# Designing a minibinder for a streptococcal YlbF family regulator

Our target is a YlbF family regulator from Streptococcus.

Target sequence: MNTPHQDLQKAKEELIDLLKHHEAVLAFQEAEKAIGQVPQISHLAGHMKAYQQEAVLFQKIEKQRAYEEAGEQADLIQHELENLPIVQDYRQKMQDASDLIQYVTKSIEERINEELRHG

Starting binder: MSRREEIRERLRELAEAQEELEEAQREEAEGGDPDPEISLEISRLEERIAEILREIIRLLEEYDQ

Predicted starting complex, target first:
């Protein structure tokens, strides 16, 4: 029969192992590889961010017309990217992996905190 | 810094970045006009989250070796 500390350690090891092989982690890695193989997406994303940065700058220096033009260009690119299925898939897989990792971590922290209170 | 401490730090950073992303997304959804500052913030946070995820995964793989 295991002690409470041994049971906690075993549960942590099982959760860590599950996390490393979890479908959501693997899916994120595959989605990141896939989107990395489409250089036009990184080019569009880079141009979108450049226009967004220009718009923020122009707003700060009160160049209203330049702000509006840069913002319009950024919005057009953003809309194009958001409608690409590969981009939609990547963002969903990234979110799924983040959610999983945070859930597992929170579960482990709650077990550790319970052990400290009872110890 | 040990790998366990490093993983814990990356996890803290992930939670913070995710909270910031959710707040920025709420601000974007509530706004009437596009706001390039919010859009840029969201883009930067998504890049940061992806980077943190890659680092956590790398650290977990090294832990197993």
């Amino acid at each position: 029969m295991n002690t409470p500390h041994q049971d906690l350690q075993k549960a942590k090891e099982e959760l860590i192992d599950l996390l490393k092989h979890h479908e959501a982690v693997l899916a994120f890695q595959e989605a990141e590889k896939a989107i990395g193989q489409v250089p036009q997406i990184s080019h569009l994303a880079g141009h979108m961010k450049a226009y967004q940065q220009e718009a923020v700058l122009f707003q700060k220096i009160e160049k209203q017309r330049a702000y509006e033009e840069a913002g319009e260009q950024a919005d057009l690119i953003q809309h194009e990217l958001e409608n690409l299925p590969i981009v939609q898939d990547y963002r969903q897989k990234m979110q799924d992996a983040s959610d999983l990792i945070q859930y597992v971590t929170k579960s482990i922290e709650e077990r550790i905190n319970e052990e400290l209170r009872h110890g | 810094m040990s790998r366990r401490e490093e993983i814990r730090e990356r996890l803290r950073e992930l939670a913070e970045a995710q909270e910031e992303l959710e707040e920025a997304q709420r601000e974007e959804a509530e706004g009437g006009d596009p706001d390039p500052e919010i859009s840029l913030e969201i883009s930067r946070l998504e890049e940061r989250i992806a980077e943190i995820l890659r680092e956590i995964i790398r650290l977990l793989e090294e832990y197993d070796q």

However plausible they look, the structures and binding effects we discuss are computed, not measured.

## 1. E37N+S39N

We begin in the binder's second helix with E37N+S39N. Glu37 rests against the target's Val56, while Ser39 grazes its Gln52 and Gln78.

By the model, this candidate is less likely to bind, so the starting binder remains our parent sequence. No reliable pose emerges to tell us why.

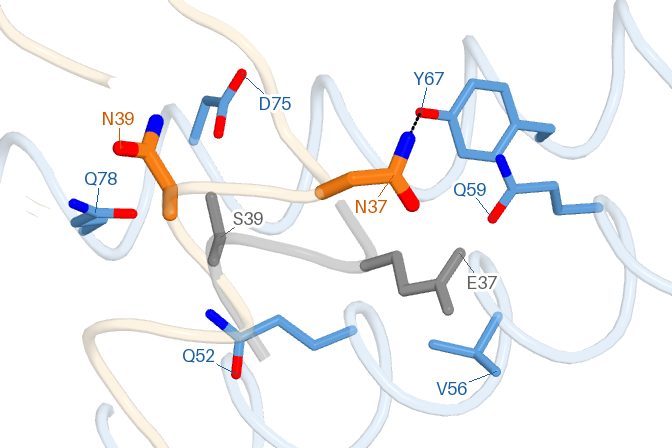
E37N+S39N near target Gln52, Val56 and Gln78, with old side chains in gray, new ones in orange and target residues in blue. Dashes in these pictures mark polar contacts in a single prediction; the discussion ignores those that don't recur across predictions.

## 2. E46R

Further along that helix, E46R replaces a glutamate that forms a salt bridge with target Arg91 and touches target Met94.

The model makes binding far more likely, and this becomes the parent sequence. Arg46 lies against both residues, despite sharing Arg91's charge. Elsewhere, binder Glu28 and Ser43 gain hydrogen bonds to target Gln78 and Gln52, respectively. Arginine's long chain and flat tip may fit well enough to outweigh the repulsion.

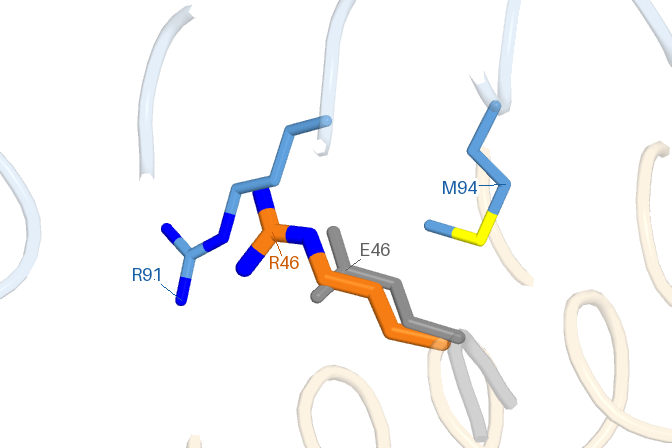
E46R beside target Arg91 and Met94.

## 3. L14S+R46D

Now consider L14S+R46D. In the first helix, Leu14 nestles against target Ser98, Ile101 and Gln102, while Arg46 has the contacts we just saw.

This candidate is far less likely to bind, by the model, and is dropped. It cannot be placed with confidence, so lost packing at either site is only a guess.

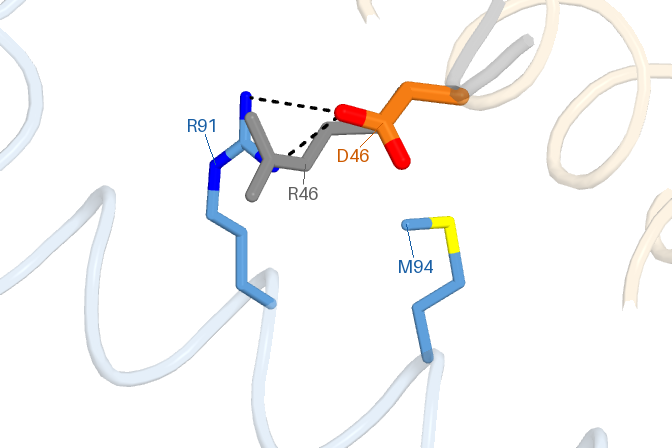
R46D with target Arg91 and Met94.

## 4. D33E+R46Q

D33E+R46Q changes the loop's Asp33, which has no lasting target contact, and the arginine lying against target Arg91 and Met94.

Binding becomes far less likely in the model, so we keep the parent sequence. Glu33 finds no steady partner, and Gln46 touches Met94 but not Arg91. That points toward position 46, without isolating it.

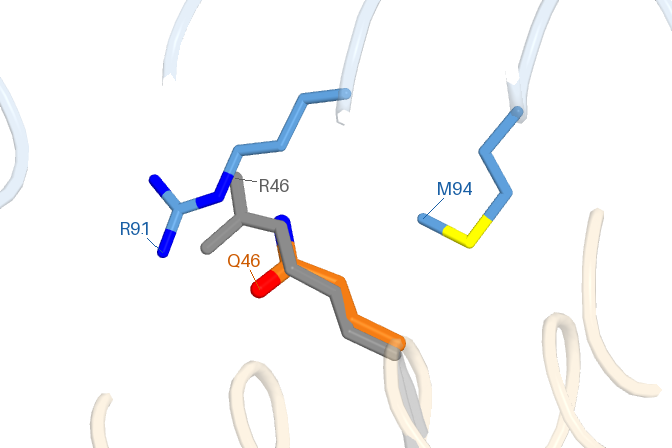
R46Q next to target Arg91 and Met94.

## 5. L14S+R46Q

L14S+R46Q replaces the leucine beside target Ile101 and, again, the arginine beside target Arg91.

The model rates this pair far less likely to bind, and we discard it. Ser14 only brushes target Ser98 and Gln102, while Gln46 hydrogen-bonds to Arg91. That bond apparently cannot repay the packing lost at the two sites.

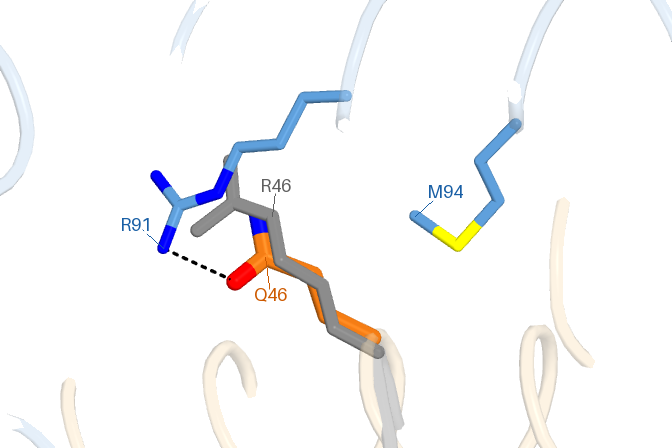
R46Q alongside target Arg91 and Met94.

## 6. D64N

Near the binder's end, D64N neutralizes an aspartate that pairs with target Lys20 but also sits near the negative target Asp17.

The modelled chance of binding is about the same, and the parent sequence stays. Asn64 hardly reaches Lys20, so perhaps the lost attraction and relieved repulsion cancel.

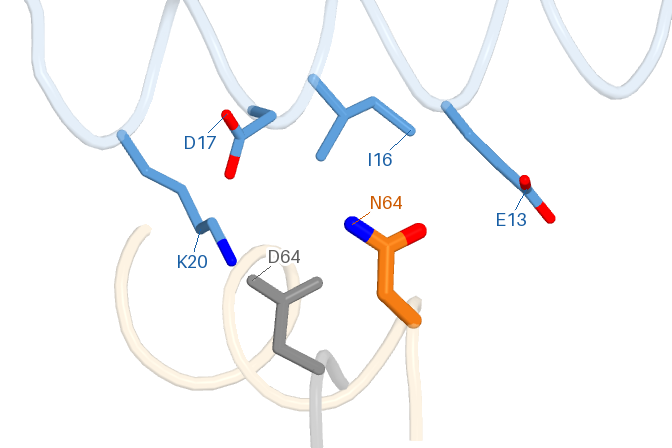
D64N among target Glu13, Ile16, Asp17 and Lys20.

## 7. P34K+Y63M

Next comes P34K+Y63M. The loop's Pro34 leans on target Asp75, and Tyr63 on target Ile16.

By the model, this candidate is about as likely to bind, and we leave it aside. Lys34 still meets Asp75, while Met63 only skims Ile16. Neither original side chain seems essential.

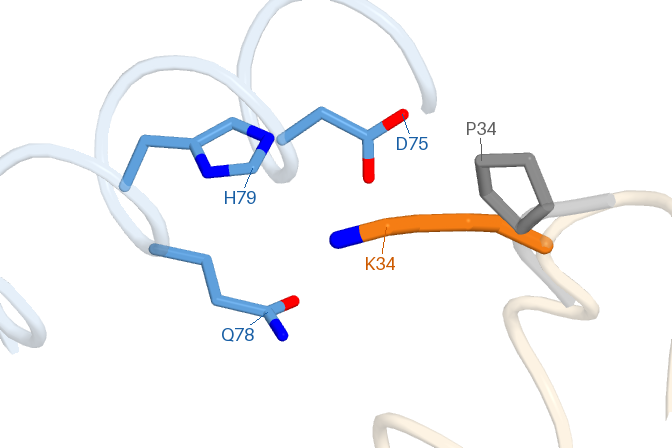
P34K near target Asp75, Gln78 and His79.

## 8. R3A+S43T

In R3A+S43T, Arg3 has no steady target partner, and Ser43 hydrogen-bonds to target Gln52.

This one is more likely to bind, by the model, and both mutations join the parent sequence. Thr43 keeps the hydrogen bond and adds contact with target Met48 and Lys49, while Ala3 stays unengaged. Threonine's extra methyl group is a plausible explanation, although neither mutation is tested alone.

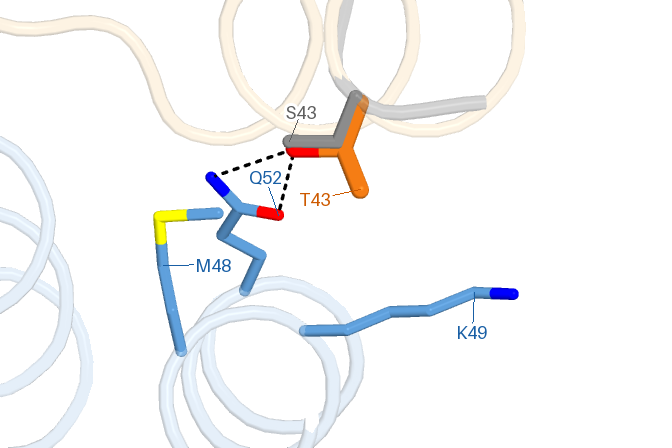
S43T with target Met48, Lys49 and Gln52.

## 9. R4E+R44D

R4E+R44D reverses two positive charges, Arg4 near target Lys12 and Arg44 near target Lys49.

The predicted likelihood of binding hardly moves, so the parent sequence stands. Both new residues form salt bridges with those lysines. Such pairs may earn little because water competes for the charges.

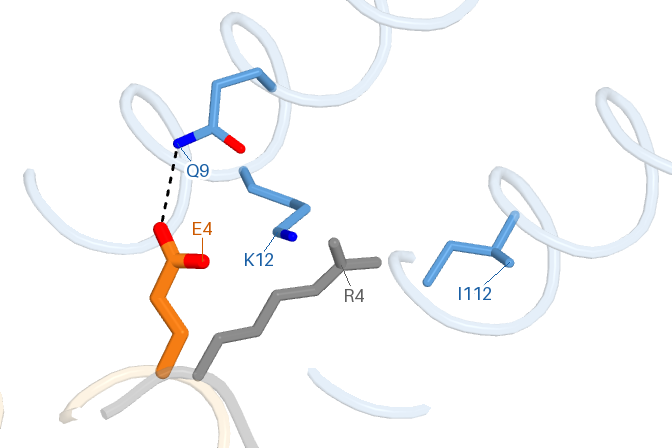
R4E near target Gln9, Lys12 and Ile112.

## 10. A50L

A50L enlarges a second-helix alanine that sits just within reach of target Phe28, Glu32, Tyr90 and Met94.

The model finds binding far less likely, and alanine stays. Leu50 presses against Phe28 and Met94, but binder Arg46 loses its own contact with Met94. Leucine probably crowds out a more useful interaction.

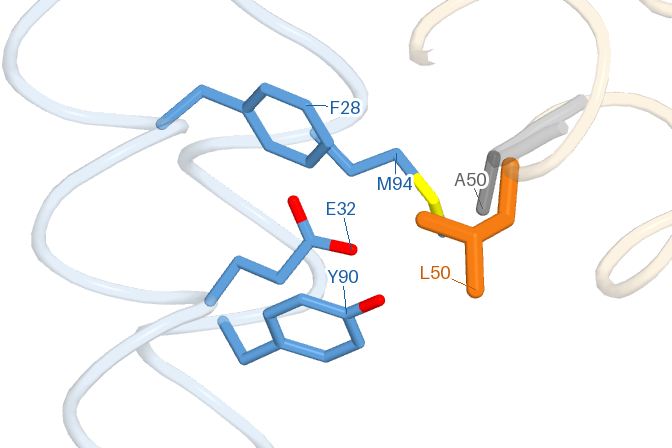
A50L among target Phe28, Glu32, Tyr90 and Met94.

## 11. P34D+R46K

With P34D+R46K, we change the proline against target Asp75 and the arginine against target Arg91 and Met94.

The candidate is predicted to be far less likely to bind and is set aside. Asp34 makes a backbone hydrogen bond with target Tyr67. Lys46 keeps a positive charge near Arg91 but loses the packing, which suggests that arginine's shape matters here.

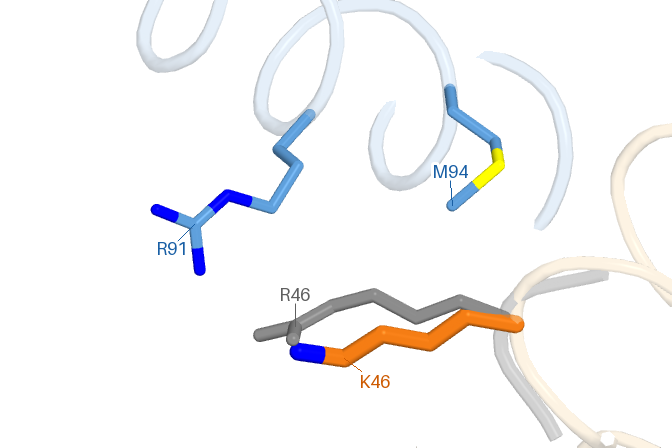
R46K beside target Arg91 and Met94.

## 12. R4K+A50K

R4K+A50K introduces two lysines. Arg4 lies near target Lys12, and Ala50 lightly touches the patch around target Phe28 and Met94.

Binding is less likely, by the model, so neither is kept. Lys4 hydrogen-bonds to target Gln9, while Lys50 makes only glancing contact. Position 50 may prefer a small residue, but the contacts give no clear explanation.

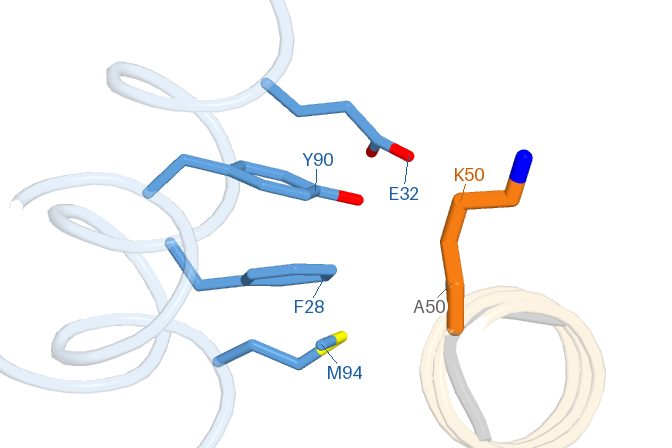
A50K with target Phe28, Glu32, Tyr90 and Met94.

## 13. Q18M+R46K

Take Q18M+R46K. Gln18 hydrogen-bonds to target Gln95 and Ser98, and Arg46 rests on target Arg91 and Met94.

The model judges this candidate far less likely to bind, and the parent sequence holds. Met18 trades those hydrogen bonds for contact with target Ser98 and Gln102, which binder Leu14 loses. Lys46 again lacks arginine's packing. Either mutation could contribute.

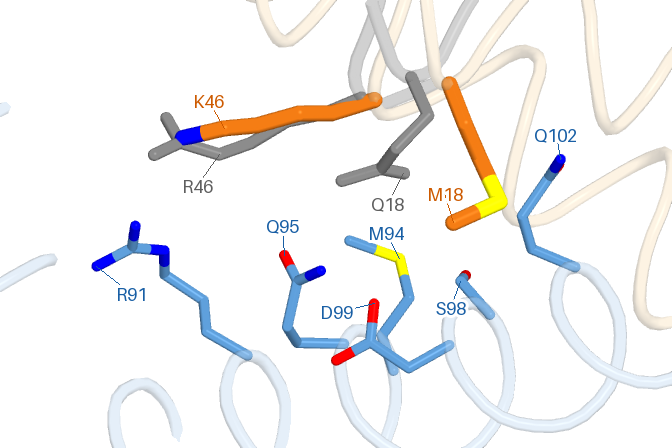
Q18M+R46K with target Arg91, Met94, Gln95, Ser98 and Gln102.

## 14. S39L+R54E

S39L+R54E alters a serine touching target Gln52 and an arginine salt-bridged to target Glu32.

We get a candidate far less likely to bind, by the model, and drop it. There is no trustworthy pose. Glu54 might repel Glu32, or Leu39 might be too bulky.

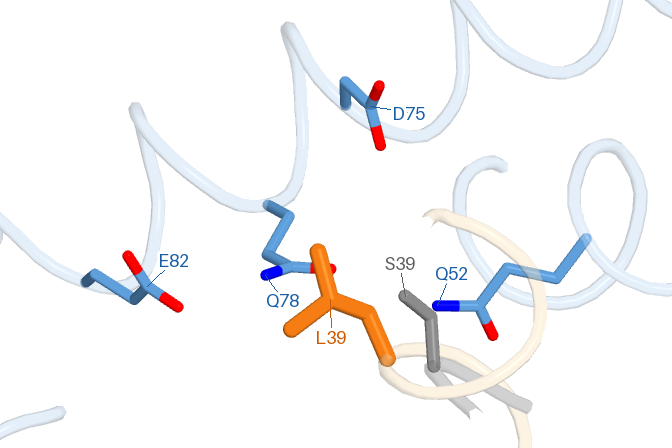
S39L laid onto the parent sequence's pose, near target Gln52, Asp75, Gln78 and Glu82.

## 15. R8V+L40V

In R8V+L40V, the original Arg8 forms a salt bridge with target Glu109, and Leu40 lies across target Gln52 and Gln53.

Predicted binding is far less likely, so both originals stay. Val8 has no steady contact, and Val40 reaches only Gln52. Valine may simply be too short at one or both sites.

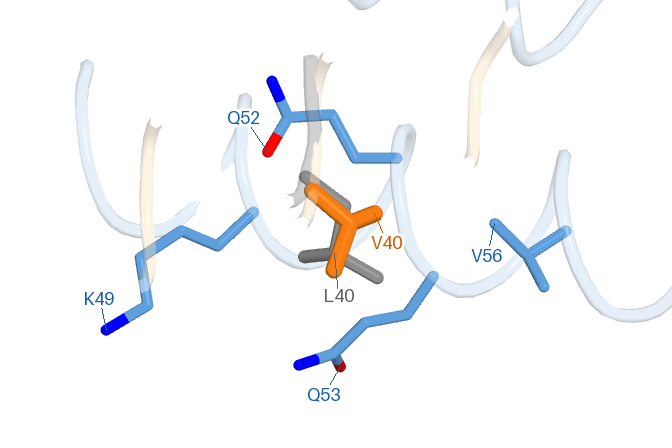
L40V near target Lys49, Gln52, Gln53 and Val56.

## 16. R4L+L11A

In the first helix, R4L+L11A replaces the arginine near target Lys12 and a leucine against target Thr105.

By the model, binding is more likely, and this becomes the parent sequence. Leu4 settles against target Lys12 and Ile16, and Ala11 still meets Thr105. Binder Ala15 and Tyr63 gain contact with target Gln102 and Glu13, respectively. Nonpolar packing at position 4 may help, as may the smaller residue at 11, but we cannot separate them.

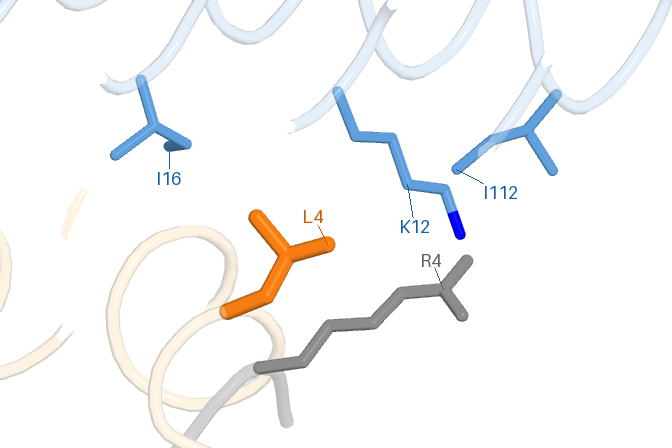
R4L with target Lys12, Ile16 and Ile112.

## 17. R46D+D64Y

R46D+D64Y changes the arginine against target Arg91 and Met94, along with the aspartate paired with target Lys20.

This candidate comes out less likely to bind in the model and is not kept. Asp46 forms a salt bridge with Arg91 but loses Met94, while Tyr64 merely grazes target Glu13. Charge pairing again seems a poor substitute for arginine's fit, though Tyr64 may share the blame.

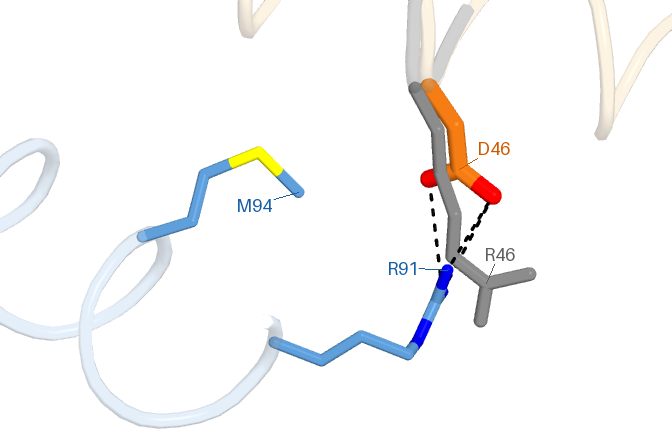
R46D next to target Arg91 and Met94.

## 18. E47Q

E47Q neutralizes a glutamate that lies against target Lys49 in a salt bridge.

The model sees binding as about equally likely, and Glu47 stays. Gln47 hydrogen-bonds to the same lysine, which seems an adequate replacement.

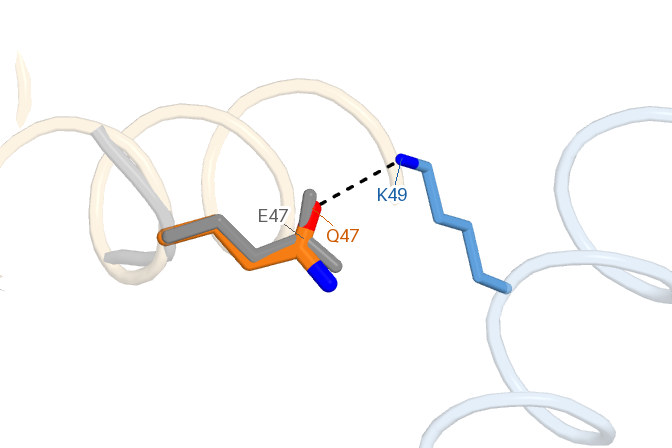
E47Q beside target Lys49.

## What the predictions favor

The best design overall is candidate 16, carrying R3A+R4L+L11A+S43T+E46R. By the model, it is far more likely to bind than the starting binder, and its interface is predicted with confidence.

Final sequence: MSALEEIRERARELAEAQEELEEAQREEAEGGDPDPEISLEITRLRERIAEILREIIRLLEEYDQ

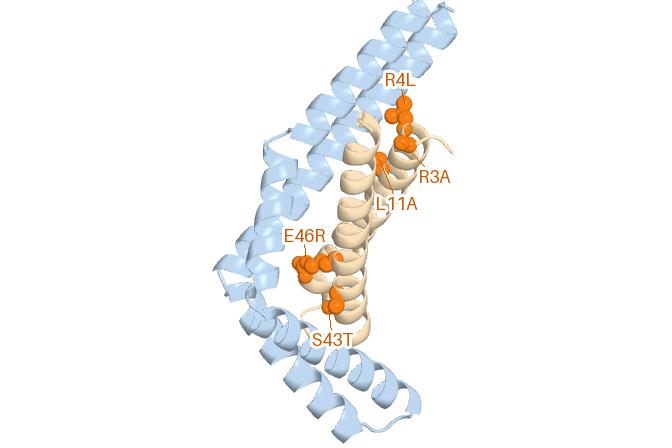
The final complex, with the target in pale blue, the binder in pale orange and side chains that differ from the start as orange spheres.

So what does this target want? Most clearly, the predictions favor arginine at binder position 46, lying against target Arg91 and Met94, with a small alanine nearby at 50. They also favor threonine at 43, leucine at 4 and alanine at 11, though that evidence comes from paired mutations.

The binder's nonpolar Ile49, Leu53, Ile56, Ile57 and Leu60 cover a target surface that includes Ile16, Val25, Phe28, Met94 and Ile101, although no candidate tests them. Paired mutations also suggest keeping the binder's large nonpolar Leu14 and Leu40, its hydrogen-bonding Gln18, and its positive Arg54 opposite target Glu32. Binder positions 47 and 64 tolerate neutral amides.

The predictions argue against bulk at 50 and against replacing Arg46, even with lysine. Extra salt bridges bring no evident predicted gain, so close packing appears to matter more here than matching every charge.